Target, Cupin 2 conserved barrel domain protein from Leptospiraceae: MAAQYYDIQDSRRIFGSEVELMKFLKSLLIKDYKIYEMQNEKGTIVPYHAHAHTETILVLEGVMRLIIEEDIVDIYPGQMVTIQPFAVHMAAFPQESGARFYLLYSERGKQKLFPQQD

Starting minibinder: MKDFFDLDENSVEVSKETYKKIFKLVKKKIKSTGKPLTLEDAFEIVKEVDPEVYKKALKINKKNPDAGFALAVEGGGHFIYLLKR

The two are predicted to dock like this:
């Protein structure tokens, strides 16, 4: 049963290599997407919030602990979480090294950022 | 496996009912304002739902005025956290 507020994917199953991932991310910039590389230290709190756009977080290093609606969701390196519009969420960074991650979204609220191959 | 939410005297245990009421109001506040939840808003919500929990949270906040507000379940307990930044 998929959660109606978020979905978790593994970037290594979607993209065959880091090179292909980076090509895809660069292609999003042409389509008016915002891509930010972030580094948050242990103990950083992103307060509860929500927004109209779909947001994808791809963790590169460390662990990001999200609370999305009522679910606690830990995101590990190589994993992505896509948060649906208006889902209430907050983030914490429990590991000593914090976490480094990409934050991806479009102001137009696109639902699917990454191709899925079945 | 990290004990980030298990830190010390920075938490207040609450009933499951209180936890769900607080979270429901947190969602409502965020959706109505369109802005991140402020600590002031969090305290107003806690006070409305459970004045005794509010008193305990206020005591912690005096020691940690720039706290991060969180709600978590740990070991079957329901908690409000005022996390040091």
């Amino acid at each position: 049963m998929a959660a109606q507020y978020y979905d978790i994917q593994d970037s290594r199953r979607i993209f065959g290599s880091e090179v292909e991932l980076m090509k895809f991310l660069k292609s999003l910039l042409i389509k008016d997407y915002k891509i930010y590389e972030m580094q948050n230290e242990k103990g950083t709190i992103v307060p509860y919030h929500a927004h109209a756009h779909t947001e994808t977080i791809l963790v590169l290093e460390g662990v990001m602990r999200l609370i999305i609606e009522e679910d606690i969701v830990d995101i590990y390196p190589g994993q992505m979480v896509t948060i649906q519009p208006f889902a209430v969420h907050m983030a914490a960074f429990p590991q000593e090294s914090g976490a480094r991650f990409y934050l991806l979204y479009s102001e137009r609220g696109k639902q699917k950022l990454f191709p899925q191959q079945d | 496996m990290k004990d980030f939410f298990d830190l010390d005297e920075n938490s207040v245990e609450v009933s499951k009912e209180t936890y769900k009421k607080i979270f429901k109001l947190v969602k409502k506040k965020i959706k109505s304002t369109g802005k991140p939840l402020t600590l002031e808003d969090a305290f107003e919500i806690v006070k409305e739902v459970d004045p005794e929990v509010y008193k305990k949270a206020l005591k912690i906040n005096k020691k940690n005025p720039d706290a991060g507000f969180a709600l978590a379940v740990e070991g079957g307990g329901h908690f409000i956290y005022l996390l040091k930044r």

Every structure and every effect on binding described here is computed, not measured.

## Trial 1: F4M and K84Y

Given F4M and K84Y in the binder, expected binding is essentially unaltered. F4, in a loop near the binder's N-terminus, rests against target P94, whereas the flexible methionine reaches target I45 and A92. K84, in the C-terminal loop, only grazes target G43, and the tyrosine finds no lasting partner. Binder D3 also gains a salt bridge to target R65, and binder F5 meets target I67, with no net benefit. The starting sequence remains the working design.

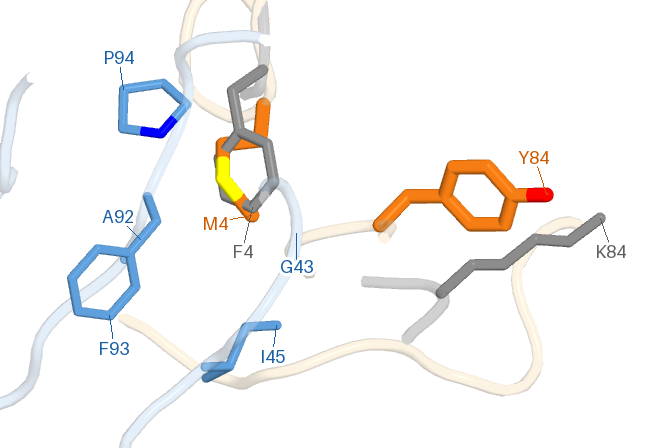
F4M and K84Y near target G43, I45, A92 and P94, with old side chains in gray, new ones in orange and target residues in blue. Here and below, any dashes link polar atoms that lie close in one sampled model; the description keeps to bonds found in a majority of the models.

## Trial 2: F4W and F23Y

Predicted binding by the F4W, F23Y variant resembles that of the working design. The larger tryptophan keeps target P94 and extends to R65. F23, on the binder's first helix, lies against target Y48, E69 and E70. As a tyrosine it hydrogen bonds to E69 and stays against both glutamates, but leaves Y48. Both positions remain aromatic, and the gains and losses may offset each other. Neither substitution is kept.

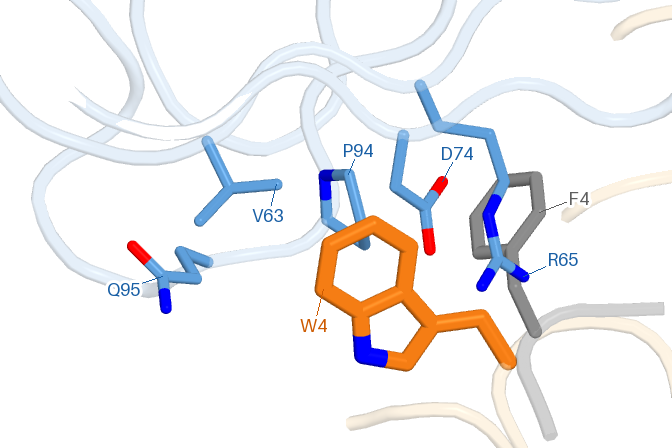
F4W near target R65 and P94, with the old binder laid onto the new pose.

## Trial 3: F23N and K84V

In the F23N, K84V variant, modelled recognition of the target is poorer. Where the phenyl ring spans target Y48, E69 and E70, the short, polar asparagine only brushes E70. V84 has no stable contact, though the lysine has little to lose. New contacts from binder F5 to target I67 and I72, and from binder L83 to target M90, do not compensate. The missing ring is the likelier cause, but the pair does not isolate it. Both are dropped.

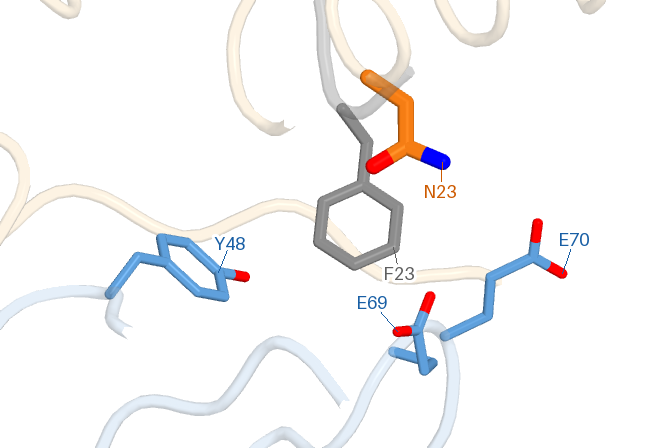
F23N beside target Y48, E69 and E70.

## Trial 4: F23L

F23L on its own is predicted to make the binder less sticky toward the target. Leucine retains target E70 but loses Y48 and E69, while binder F5 picks up target I67. Hydrophobicity alone thus seems insufficient at position 23, where a broad, flat ring covers more surface than a branched aliphatic group. F23 stays.

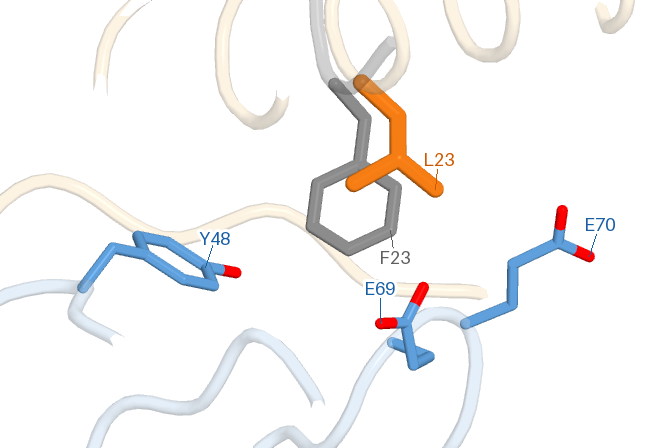
F23L beside target Y48, E69 and E70.

## Trial 5: K31Y

With K31Y, binding is expected to improve. K31, on the first helix, has no steady partner on the target. The tyrosine hydrogen bonds to the backbone of target F86 and leans on V88, and binder F5 again meets target I67. Tyrosine plausibly suits this target loop because it offers both a ring for the valine and a hydroxyl for the exposed backbone. K31Y enters the working design.

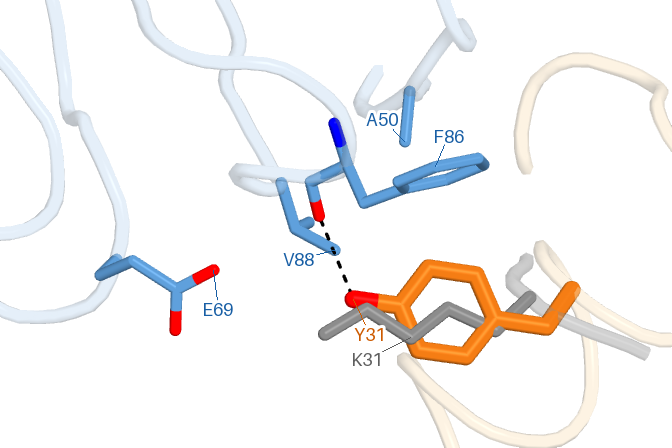
K31Y among target A50, E69, F86 and V88.

## Trial 6: F4L and F69L

Computed binding by the F4L, F69L variant trails far behind that of the working design. Binder F4 now lies on target R65 and P94, while L4 contacts R65, I72 and D74 and forms a backbone hydrogen bond with R65. On the binder's second strand, F69 sits against target Y48, but L69 only skims Y48 and M90. Binder R85 also loses target I45, although binder P36 and L83 gain contacts. Losing the aromatic pairing with Y48 is a plausible cause, but F4L may contribute. Neither is carried forward.

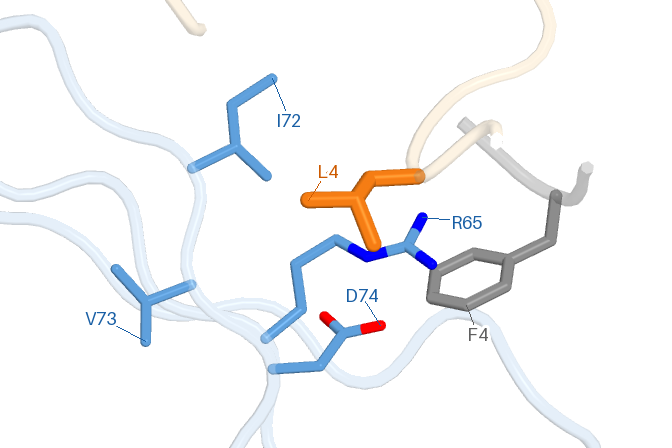
F4L near target R65, I72 and D74, with the old binder laid onto the new pose.

## Trial 7: F23R and I30M

In the F23R, I30M variant, predicted recognition is much poorer. F23 in the working design contacts target E69 and E70, and the arginine keeps E70 while forming a salt bridge with E69. Further along the helix, I30 nestles among target Y48, H49, A50 and V88, and methionine gives up A50. The whole binder shifts, separating its F4, F5 and L83 from target R65, I67 and I45, respectively. A new charge pair apparently cannot pay for the disturbed fit, whichever substitution causes it. Both are discarded.

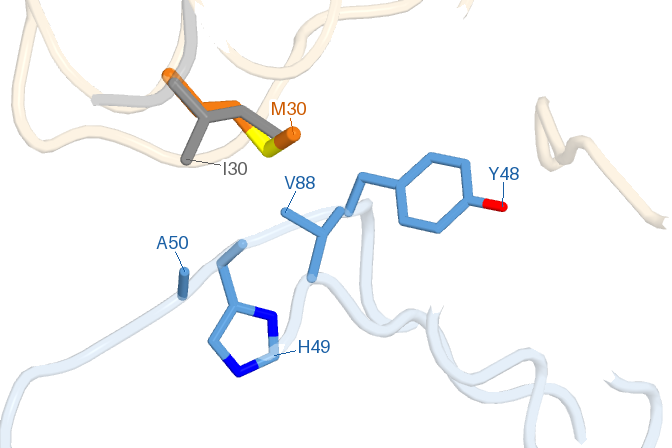
I30M among target Y48, H49, A50 and V88.

## Trial 8: F69Y

Given F69Y, expected binding is diminished. The ring still rests on target Y48, but binder L37 loses its packing against that residue and binder F4 leaves target P94. Binder P36 gains target P47. The extra hydroxyl may crowd the residues around Y48 or be costly to bury there. F69 is retained.

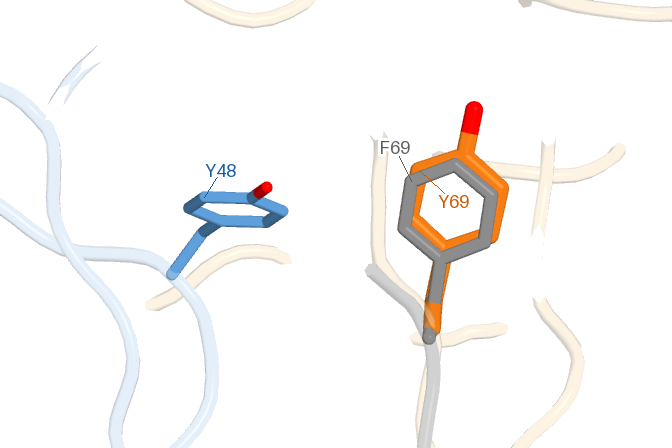
F69Y beside target Y48.

## Trial 9: Y31L and L37V

Modelled binding by the Y31L, L37V variant falls far short of the working design's. L31 touches target F86 but, lacking a hydroxyl, loses the hydrogen bond to its backbone, and it also leaves V88. In the binder loop after the helix, V37 preserves the main-chain hydrogen bond with target Y48 but no longer lies against it, probably because valine is a carbon shorter. Binder P36 gains target P47. Each substitution removes an interaction, so the cost cannot be assigned to one. Neither is kept.

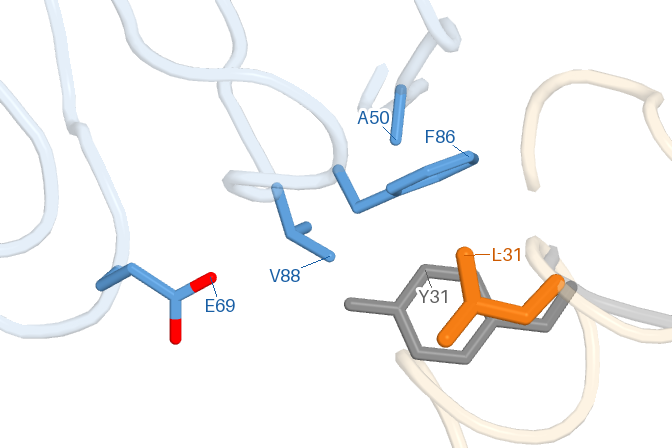
Y31L among target A50, E69, F86 and V88.

## Trial 10: G68V

G68V renders the binder less sticky in the prediction. G68, on the second strand, scarcely reaches target I45, whereas valine presses on I45 and P47. Binder Y31 gains packing with target F86, but binder F4, A70 and R85 lose target R65, M90 and I45, respectively. The added bulk may act as a wedge, making local contact while holding other surfaces apart. The glycine stays.

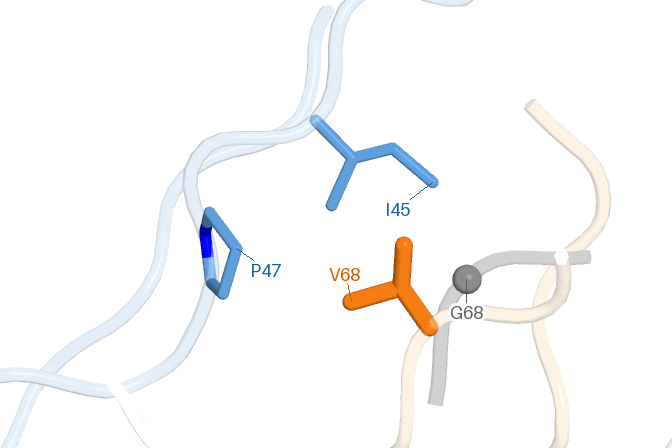
G68V beside target I45 and P47.

## Trial 11: E74F

With E74F, binding is expected to weaken. At this second-strand position, glutamate and phenylalanine both make only glancing contact with target I72, so the ring gains no real hydrophobic seat. Elsewhere, binder P36 gains target P47. These contacts do not explain the decline. E74 is retained.

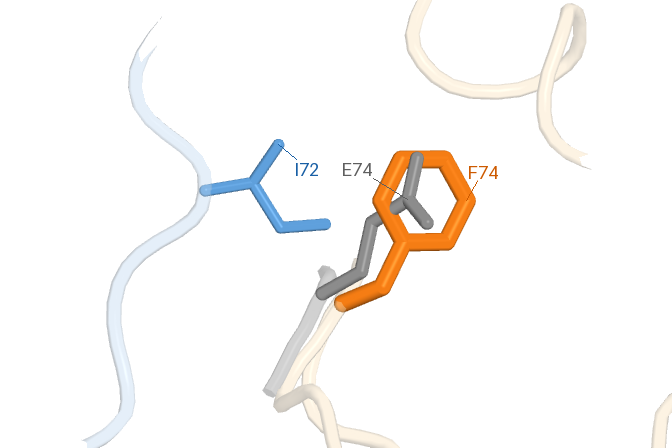
E74F beside target I72.

## Trial 12: F4Y and L71M

Predicted binding by the F4Y, L71M variant surpasses that of the working design. Y4 stays on target R65 and lets go of P94. On the second strand, M71 keeps the backbone hydrogen bond that leucine makes to target Y48 and adds packing against it. Binder F23 also gains target V88, and binder P36 gains target P47. A flexible, sulfur-bearing side chain often fits well against an aromatic ring, but this trial cannot separate the two substitutions. Both join K31Y in the working design.

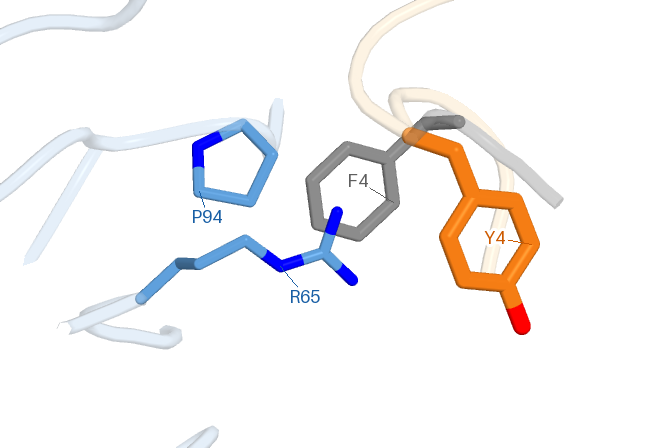
F4Y near target R65 and P94.

## Trial 13: Y19F and V73T

In the Y19F, V73T variant, computed recognition of the target is intact. Position 19, on the first helix, contacts target E70 with or without its hydroxyl. On the second strand, threonine loses valine's packing with E70 but keeps the hydrogen bond between the two backbones, which may be the more important interaction. The working design is unchanged.

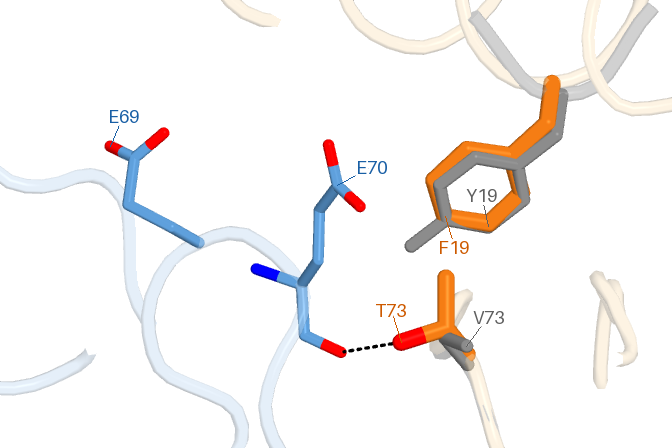
V73T and Y19F near target E69 and E70.

## Trial 14: F23G and M71Q

Together, F23G and M71Q loosen the binder's predicted hold on the target. Glycine removes the ring that now lies on target E69 and V88, and it is also a poor helix former. Glutamine preserves the backbone hydrogen bond to target Y48 but not methionine's packing. The result agrees with the earlier losses at position 23, though M71Q may share the cost. Both are dropped.

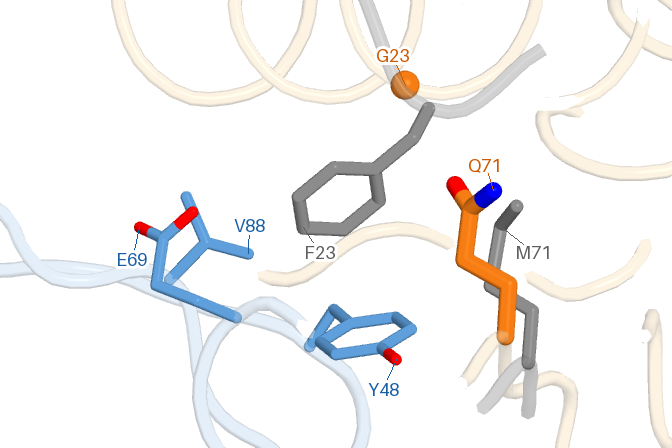
M71Q and F23G near target Y48, E69 and V88.

## Trial 15: K27N and I30T

Given K27N and I30T, expected binding is greatly diminished. In the working design, K27 on the first helix forms a salt bridge with target E69 and lies along V88, while I30 contacts target Y48, H49 and V88. The variant cannot be placed reliably on the target, so its contacts are unknown. Removing a positive charge and hydrophobic surface from adjacent helical turns may undo this patch. Neither substitution is kept.

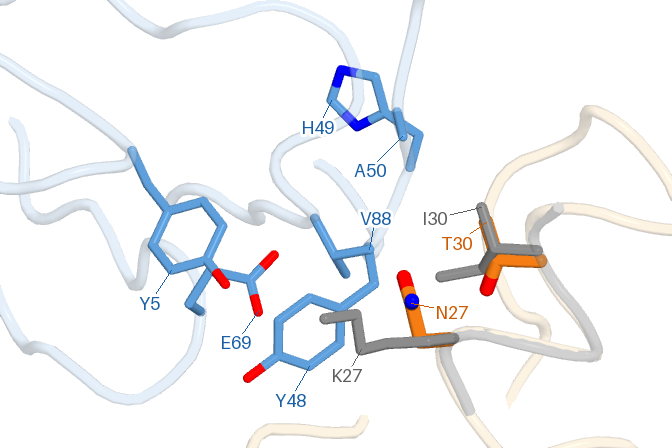
I30T and K27N near target Y48, H49, E69 and V88, with the variant laid onto the earlier design's pose.

## Trial 16: I30W

Modelled binding by the I30W variant lags far behind that of the working design. Isoleucine fits among target Y48, H49 and V88, but with tryptophan no trustworthy bound arrangement emerges. The indole is probably too large for that space, and this single substitution shows that position 30 is sensitive in its own right. I30 stays.

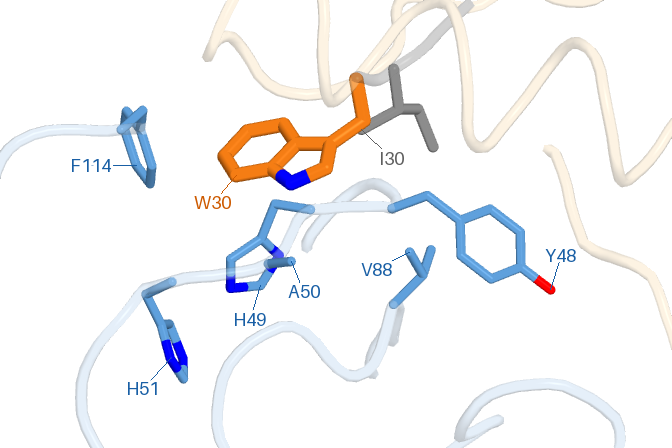
I30W with target Y48, H49, A50, H51, V88 and F114.

## Trial 17: Y19F and M71L

In the Y19F, M71L variant, predicted recognition is about the same. F19 again keeps its contact with target E70. Leucine, restored at position 71, holds the backbone hydrogen bond to target Y48 but loses the packing. That packing therefore looks dispensable here, which cautions against crediting methionine alone for trial 12. The working design keeps Y19 and M71.

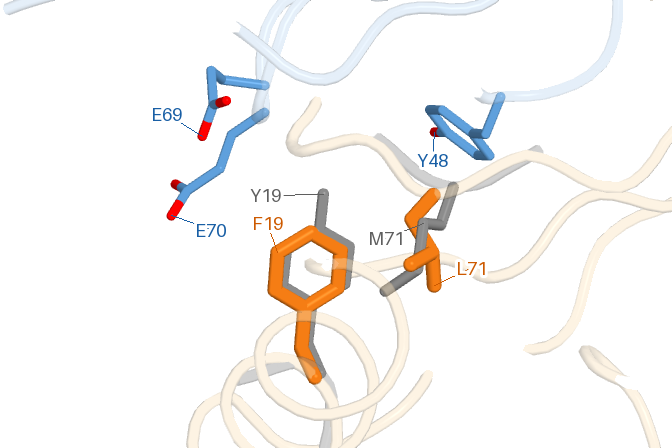
M71L and Y19F near target Y48, E69 and E70.

## Trial 18: Y4F and F5V

Y4F and F5V are predicted to leave the binder about as sticky as before. Y4 rests on target R65, which F4 merely grazes. F5 contacts target R65 and I67, whereas the smaller valine has no steady partner. Binder P36 also loses target P47. Tolerance of these losses suggests that the binder's N-terminal loop contributes little. Neither substitution is adopted.

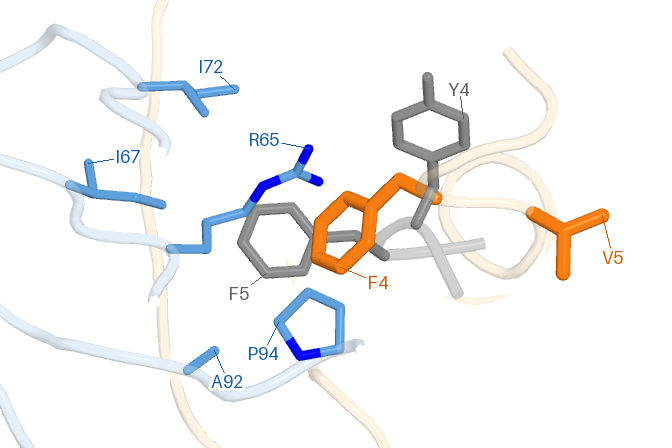
Y4F and F5V near target R65, I67 and P94.

## The best design

The best design is that of trial 12, carrying F4Y, K31Y and L71M. Its predicted binding is far better than that of the start, and its interface is modelled with confidence.

Final sequence: MKDYFDLDENSVEVSKETYKKIFKLVKKKIYSTGKPLTLEDAFEIVKEVDPEVYKKALKINKKNPDAGFAMAVEGGGHFIYLLKR

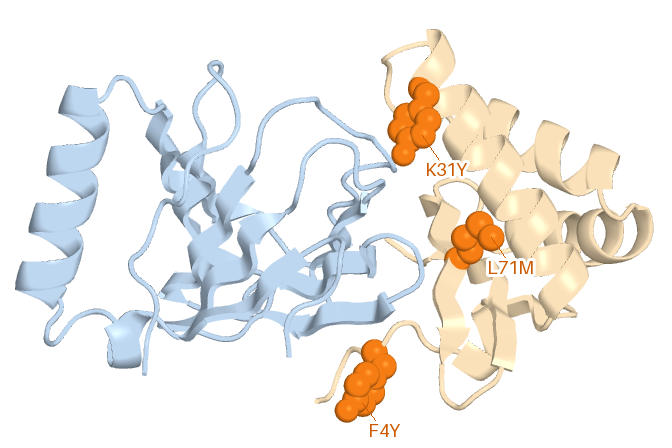
The final complex, with the target in pale blue, the binder in pale orange and the side chains of F4Y, K31Y and L71M as orange spheres.

## What the target wants

The predictions favor a binder that surrounds target Y48 and covers the neighboring H49, E69, F86 and V88. On the binder's first helix, they favor an aromatic ring at 23, a compact hydrophobic isoleucine at 30, and a tyrosine at 31 that can reach the backbone of target F86. K31Y is the only gain traced to a single substitution. Lysine at 27 pairs with target E69, although its contribution is not tested alone.

Around target Y48, the preferred binder residues are phenylalanine at 69 and, on the evidence of a paired change, leucine at 37. Backbone hydrogen bonds from binder positions 37 and 71 to target Y48, and from 73 to target E70, persist when those side chains change. Methionine or leucine serves at 71, and binder positions 4, 5, 19, 73 and 84 each accept some variation.

The predictions disfavor added bulk at binder positions 30 and 68, a non-aromatic residue at 23, a hydroxyl on the ring at 69, and phenylalanine at 74. Extra contacts often accompany weaker predicted binding, so a new one appears useful only when the fit around target Y48 and V88 is preserved.